The target is a tRNA/rRNA methyltransferase SpoU type domain-containing protein.

Target sequence: MQPRKIIILENIRSAYNVGNCIRTADALGWEVRLTGYSPSPVENPKVKKTSLGAEEQVQLKQFNYSTDAIQEAKRLGISVIAAEIAPEAVSLTNYKREGKQSLAIIFGNEVEGVLPQTLKAVDEVVFIPMQGVKESLNIGQSSAIIMRELR

Starting minibinder: MLTEEERLERVYYRLGQLRKEVFSRGASPEESVAFFLKNFLKIIREEGAEATSESYAKGERFGAAIVAQITGEDDLSDEEIAERFRRRLDDAAR

The predicted pose of the binder on its target:
Amino acid sequence: MQPRKIIILENIRSAYNVGNCIRTADALGWEVRLTGYSPSPVENPKVKKTSLGAEEQVQLKQFNYSTDAIQEAKRLGISVIAAEIAPEAVSLTNYKREGKQSLAIIFGNEVEGVLPQTLKAVDEVVFIPMQGVKESLNIGQSSAIIMRELR
Amino acid sequence: MLTEEERLERVYYRLGQLRKEVFSRGASPEESVAFFLKNFLKIIREEGAEATSESYAKGERFGAAIVAQITGEDDLSDEEIAERFRRRLDDAAR
């Protein structure tokens, strides 16, 4: 059985950003979970303006709460990590995925990041090391880098 | 007495349920916003989220995101969305 790759989008406000993440996930073979107030393509058709049909191809699930999505992933033996700039975060460069195990990675709100209770529930937190003057990237950009790196 | 963290968790939980109900109803954007705002104010009051509290600020951000998604304004900045949401709340409270 092929390892599963899952991106979880927690409280993503912008339908544009969700659609971009869905399109990238489809292109790179990732499943998508929408949690919190992240808009689904059914609830907000504007998502489709950037997902461009990918929303019909990806395995897409919606949960009211990230903790429910995490519990499901853990029950299936899927490691769960979060993308966040935090003191406990490890550089993506140093993150090691043993044996290409199944993985779920959580991205949080564009401004506030991943909720504290969500961060407490994940197995590890990673960040993208940057050399420029900016400390963060748009979620579409950061998710694409991470999904490509952890393929 | 609830801590701010406990109050925030309760507010987020109830707003999540409200969000689910709003989108499952399939009502017009105008009806959906009115329904959301009425219940948002009820939730904030019942949970005791004071206007200057973290629970209110975070709840307001949650609500602003939902209303912006309903009205197609979710591409605006967080500050603009929050300001528009606050104006809508003020109008709904009249």

All structures and binding changes below were predicted computationally, and none was confirmed by measurement.

The first design swapped binder Asp74 to Trp, and its predicted affinity was far lower than that of the starting sequence. From a binder loop, Asp74 had formed a salt bridge with target Lys46, rested against Ser14 and made backbone-mediated hydrogen bonds with Arg13 and Ala15. The variant could not be placed reliably on the target. A bulky, neutral ring was probably a poor substitute for a small acid in this polar spot.

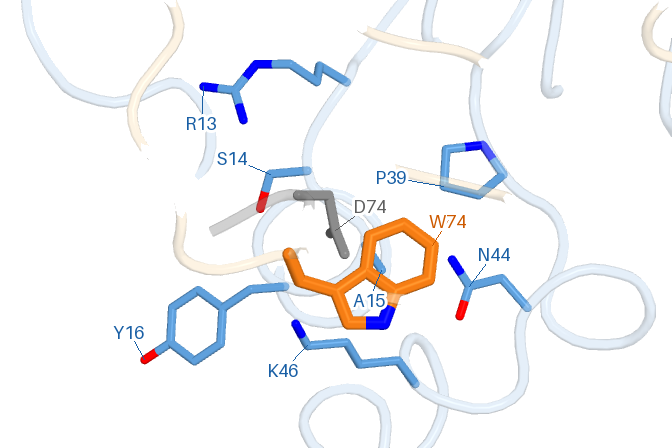
Asp74 to Trp, overlaid on the earlier design's pose, with the old side chain in gray, the new one in orange and target residues, including Arg13, Ala15 and Lys46, in blue. Here and below, any dashes link polar atoms that lie close in one sampled model; the text follows the consensus of the predictions, so the two can differ.

The next design combined Ile66 to Arg with Asp78 to Ala, which our model estimated to diminish binding greatly. Ile66, in binder helix 3, had packed against target Tyr37, while Asp78, in helix 4, had paired with target Arg13 and touched Val111. No dependable complex emerged. Either the charge introduced at a nonpolar contact or the deleted salt bridge could have been responsible.

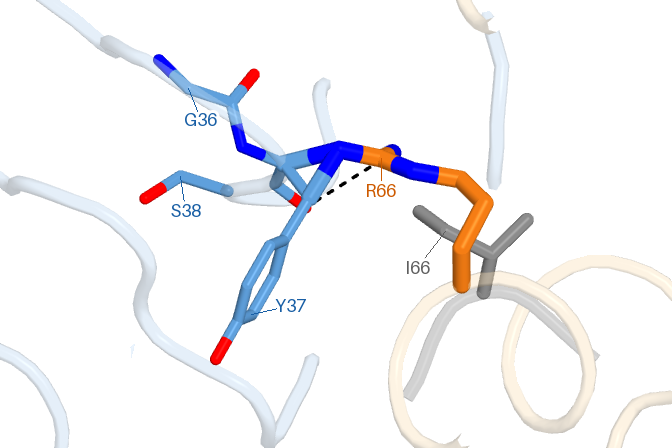
Ile66 to Arg, shown with target Gly36, Tyr37 and Ser38.

The sequence containing Tyr12 to Phe and Arg19 to Tyr, both in binder helix 1, was predicted to bind more loosely. Tyr12 had leaned on target Leu115. Arg19 had lain against target Tyr37, hydrogen-bonded to the Ser38 backbone and paired with Glu43. Tyrosine could not supply that positive charge, but the new pose was uncertain and the effects of the swaps could not be separated.

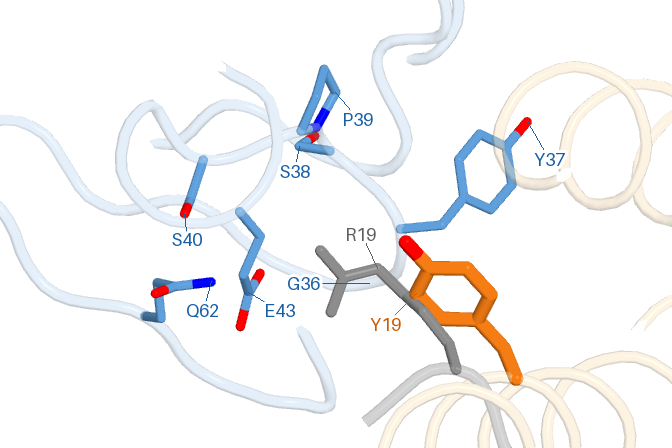
Arg19 to Tyr, near target Tyr37, Ser38 and Glu43.

With Arg19 to Lys and Ala57 to Arg, the modelled interaction gained greatly in strength over the starting sequence. Lys19 stayed against target Tyr37 and hydrogen-bonded to the Gly36 backbone, giving up the links to Ser38 and Glu43. In binder helix 3, Ala57 had made no lasting contact, whereas Arg57 formed a salt bridge with target Glu112. Elsewhere, binder Asp74 gained a hydrogen bond to target Asn44 and lost its bond to Ala15. The added charge pair may have helped, though neither swap was tested alone. Both were carried forward into the parent sequence, the best design so far.

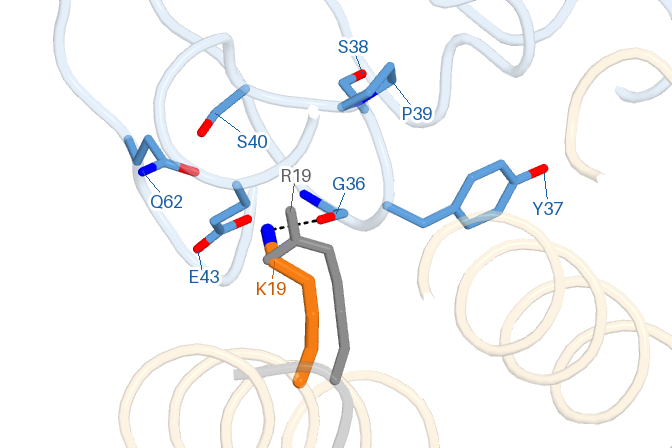
Arg19 to Lys, shown with target Gly36, Tyr37, Ser38 and Glu43.

With that parent sequence as the baseline, Lys20 to Ser raised predicted affinity. The long lysine in binder helix 1 had only grazed target Asn64, while serine hydrogen-bonded to it. A backbone hydrogen bond between binder Tyr13 and target Tyr65, lost in the previous design, also returned. A short hydroxyl side chain seemed a better fit for the neighboring amide, and Ser20 was kept.

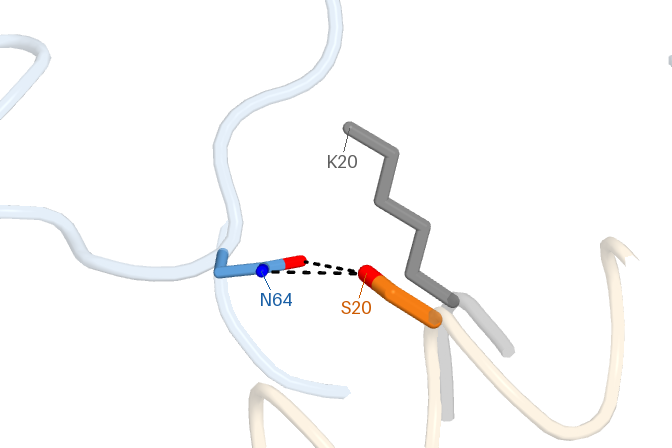
Lys20 to Ser, beside target Asn64.

When the binder took on Phe62 to Asn, the computed result was a large loss of binding. Phe62, in helix 3, had packed against target Tyr37, and the variant had no trustworthy pose. A small polar amide presumably could not replace the broad nonpolar face of the ring.

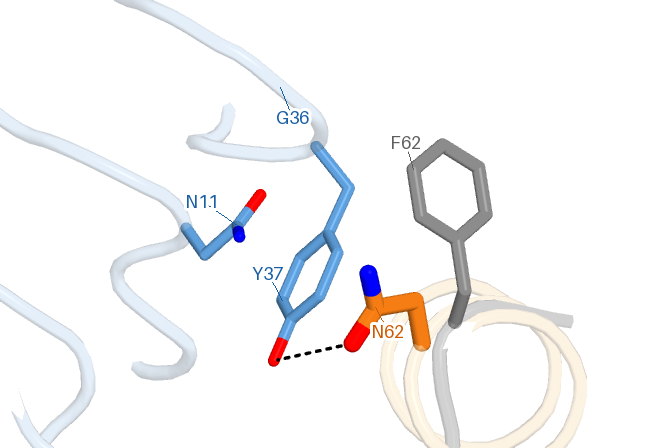
Phe62 to Asn, near target Asn11, Gly36 and Tyr37.

For Phe62 to Trp, predicted affinity was lower than that of the parent sequence. Tryptophan retained the contact with target Tyr37 and also reached Gly36, so the contacts alone did not explain the decline. The larger ring may have fitted less comfortably, although it cost less than asparagine had.

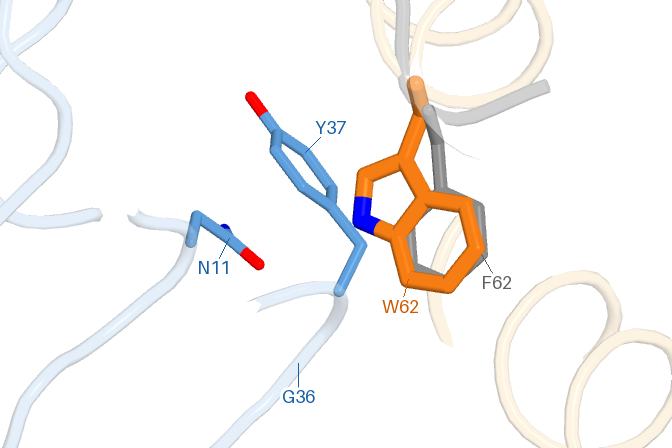
Phe62 to Trp, shown with target Asn11, Gly36 and Tyr37.

Our model estimated that Gly16 to Gln, in binder helix 1, sharply diminished binding. Glycine had made only glancing contact with target Asn64 and Tyr65, whereas glutamine pressed against Gly36 and Tyr65. The helix probably ran so close to the target here that an added side chain disturbed its seating.

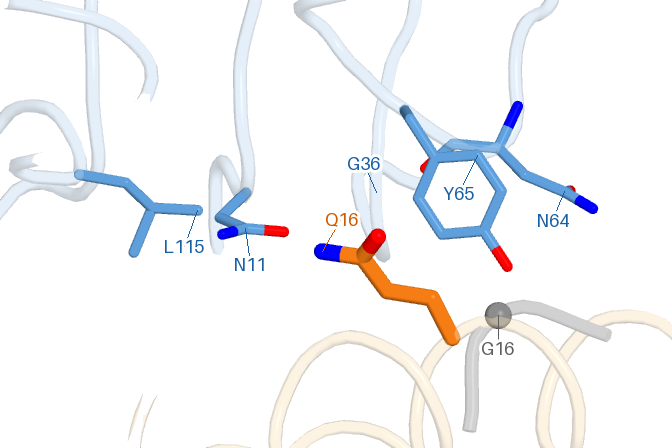
Gly16 to Gln, among target Gly36, Asn64 and Tyr65.

The sequence containing Lys19 to Arg and Phe62 to Asp was predicted to bind far more loosely. Arg19 traded the hydrogen bond to target Gly36 for contact with Tyr37 and a salt bridge with Glu43. Asp62 still touched target Tyr37 but put a negative charge near Glu112, which lost its salt bridge to binder Arg57. Charge repulsion and the missing ring were plausible causes, though the swap at position 19 may have contributed.

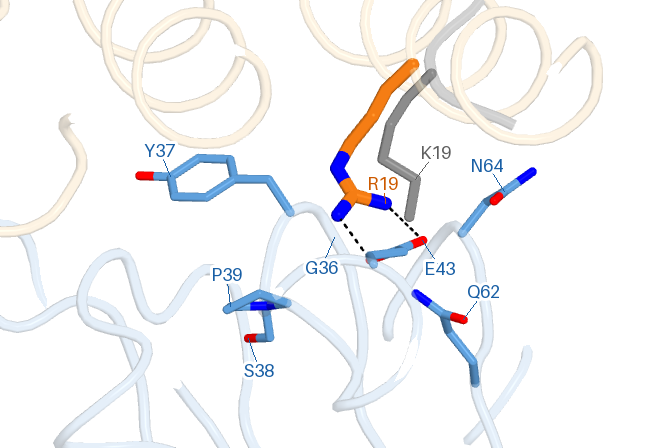
Lys19 to Arg, near target Gly36, Tyr37 and Glu43.

The modelled interaction of the Asp74 to Gly variant lost much of its strength against the parent sequence. Asp74 had paired with target Lys46, hydrogen-bonded to Asn44 and made a backbone hydrogen bond with Arg13. With glycine, no reliable binding position was found. Since both a very large and a very small replacement had fared badly, the acidic group itself probably mattered.

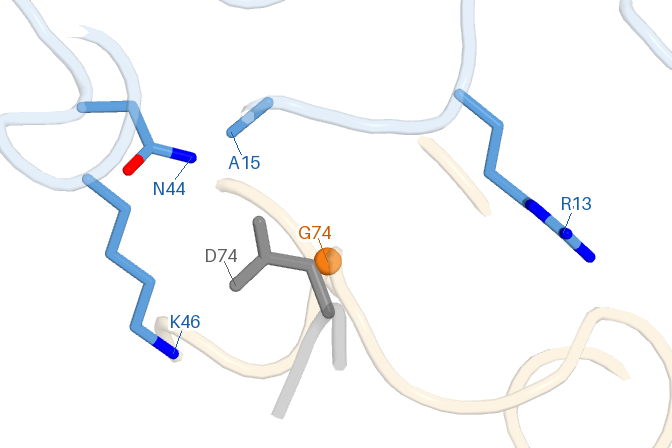
Asp74 to Gly, shown with target Arg13, Asn44 and Lys46.

Against the parent sequence, Gly16 to Trp lowered predicted affinity steeply. Where glycine had hardly met the target, tryptophan packed against Gly36, Phe63 and Asn64 and hydrogen-bonded to the target backbone. However, binder Ser20 lost its hydrogen bond to target Asn64. As with glutamine, the new contacts seemed to come at the expense of the surrounding fit.

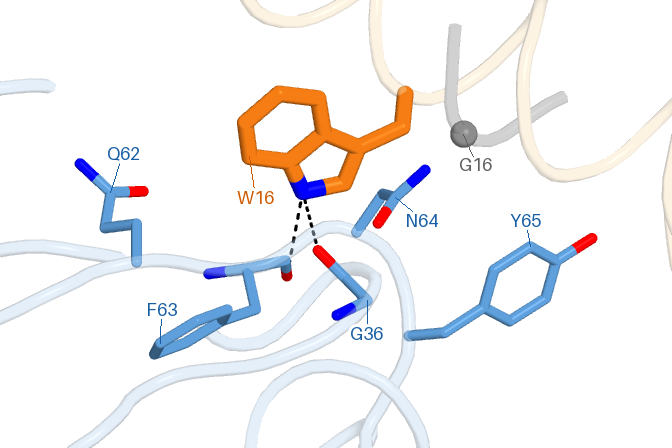
Gly16 to Trp, among target Gly36, Phe63, Asn64 and Tyr65.

Giving the binder Ile66 to Glu resulted in a large predicted loss of binding. Isoleucine had offered target Tyr37 a nonpolar surface, and the glutamate variant could not be positioned with any certainty. This suggested that the site tolerated charge poorly, in line with the earlier design that included arginine here.

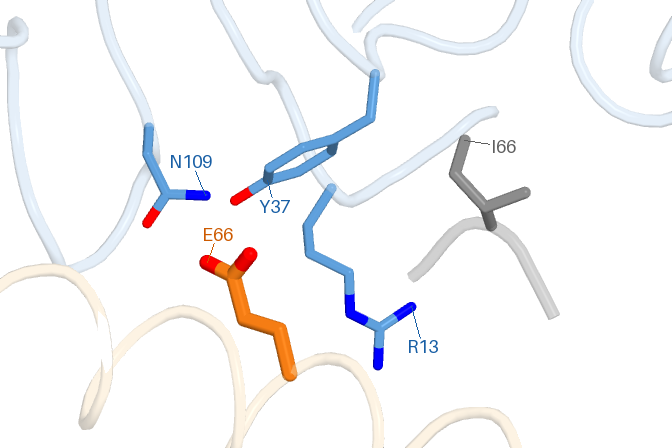
Ile66 to Glu, overlaid on the parent's pose, with target Arg13, Tyr37 and Asn109.

The Ile81 to Tyr variant had lower predicted affinity than the parent sequence. Both side chains, in binder helix 4, lay against target Arg13. With tyrosine, however, binder Asp74 lost its backbone hydrogen bond to that arginine, and binder Asp75 lost its salt bridge to target Lys46. The larger residue may have nudged the adjacent acidic loop out of place.

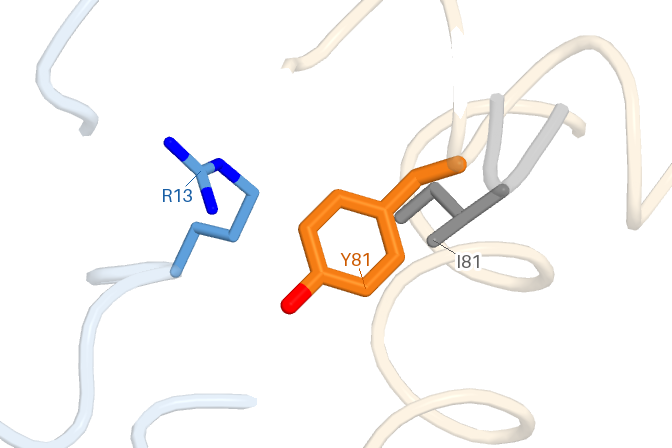
Ile81 to Tyr, beside target Arg13.

Our model estimated that Tyr13 to Trp together with Ala65 to Val left binding about the same. In binder helix 1, Trp13 stayed against target Tyr65, losing the backbone hydrogen bond there but bonding to Asp68. In helix 3, Val65 kept alanine's contact with target Tyr37 and added Arg13. Losses elsewhere, including the salt bridge from binder Arg57 to target Glu112, may have offset these gains. Neither swap was kept.

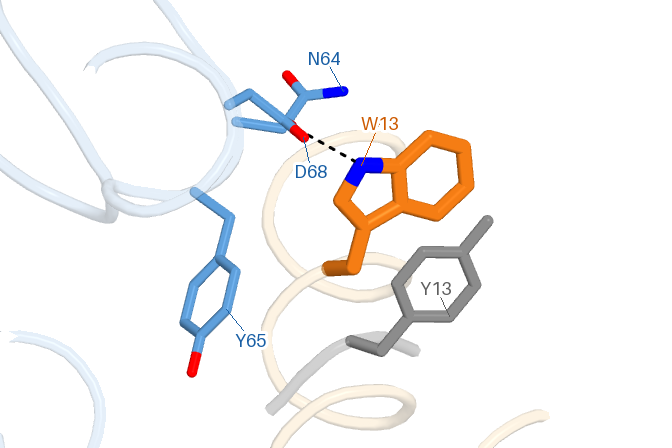
Tyr13 to Trp, near target Asn64, Tyr65 and Asp68.

The sequence containing Ile66 to Val was predicted to bind more tightly. Valine only brushed target Tyr37, where isoleucine had packed against it, and binder Tyr13 lost its backbone hydrogen bond to target Tyr65. These contacts did not account for the gain, though a smaller nonpolar residue may have left its neighbors room to settle. Val66 joined the parent sequence.

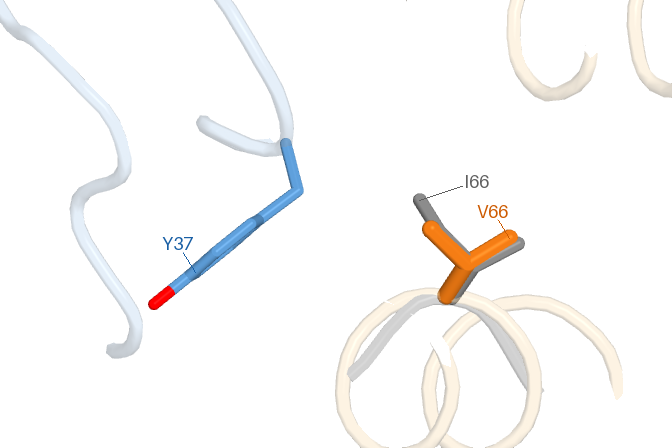
Ile66 to Val, beside target Tyr37.

The computed interaction of the Ser20 to Asp variant lost strength against this parent sequence. Serine had by now been only lightly touching target Asn64, and aspartate packed against it, while binder Phe62 lost contact with target Gly36. The cause was unclear, but with both lysine and aspartate trailing serine, the position appeared to suit a small, neutral residue.

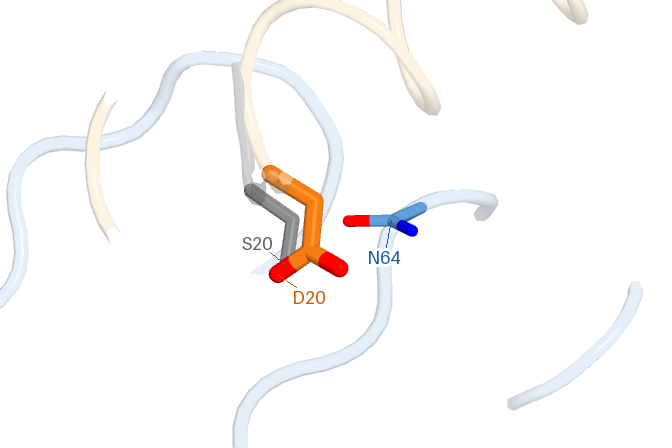
Ser20 to Asp, beside target Asn64.

The best design overall carried Arg19 to Lys, Lys20 to Ser, Ala57 to Arg and Ile66 to Val. It was predicted to bind far better than the starting sequence, and its interface was modelled with confidence.

Final minibinder: MLTEEERLERVYYRLGQLKSEVFSRGASPEESVAFFLKNFLKIIREEGAEATSESYRKGERFGAAVVAQITGEDDLSDEEIAERFRRRLDDAAR

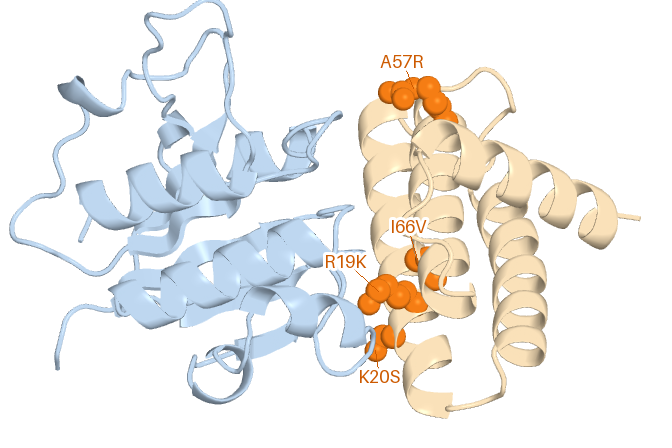
The whole final complex, with the target in pale blue, the binder in pale orange and the side chains that differ from the start as orange spheres.

Taken together, the predictions favored a binder that surrounded target Tyr37 with well-sized nonpolar residues: Phe62, Ala65 and, at the edge of contact, Val66. Complementary charges flanked this patch. Binder Asp74 and Asp75 paired with target Lys46, binder Asp78 with target Arg13, and binder Arg57, Lys58 and Arg61 with target Glu112. Of these charged residues, only Asp74 was tested on its own. Along binder helix 1, the favored design had tyrosines at 12 and 13 against target Leu115 and Tyr65, glycine at 16, a small neutral serine at 20, and lysine at 19, which reached target Tyr37 and Glu43 in the final model. The predictions argued against removing the acid at binder position 74, putting polar or charged groups at 62 or 66, and adding bulk at 16, 62 or 81, even where the larger side chain touched more of the target.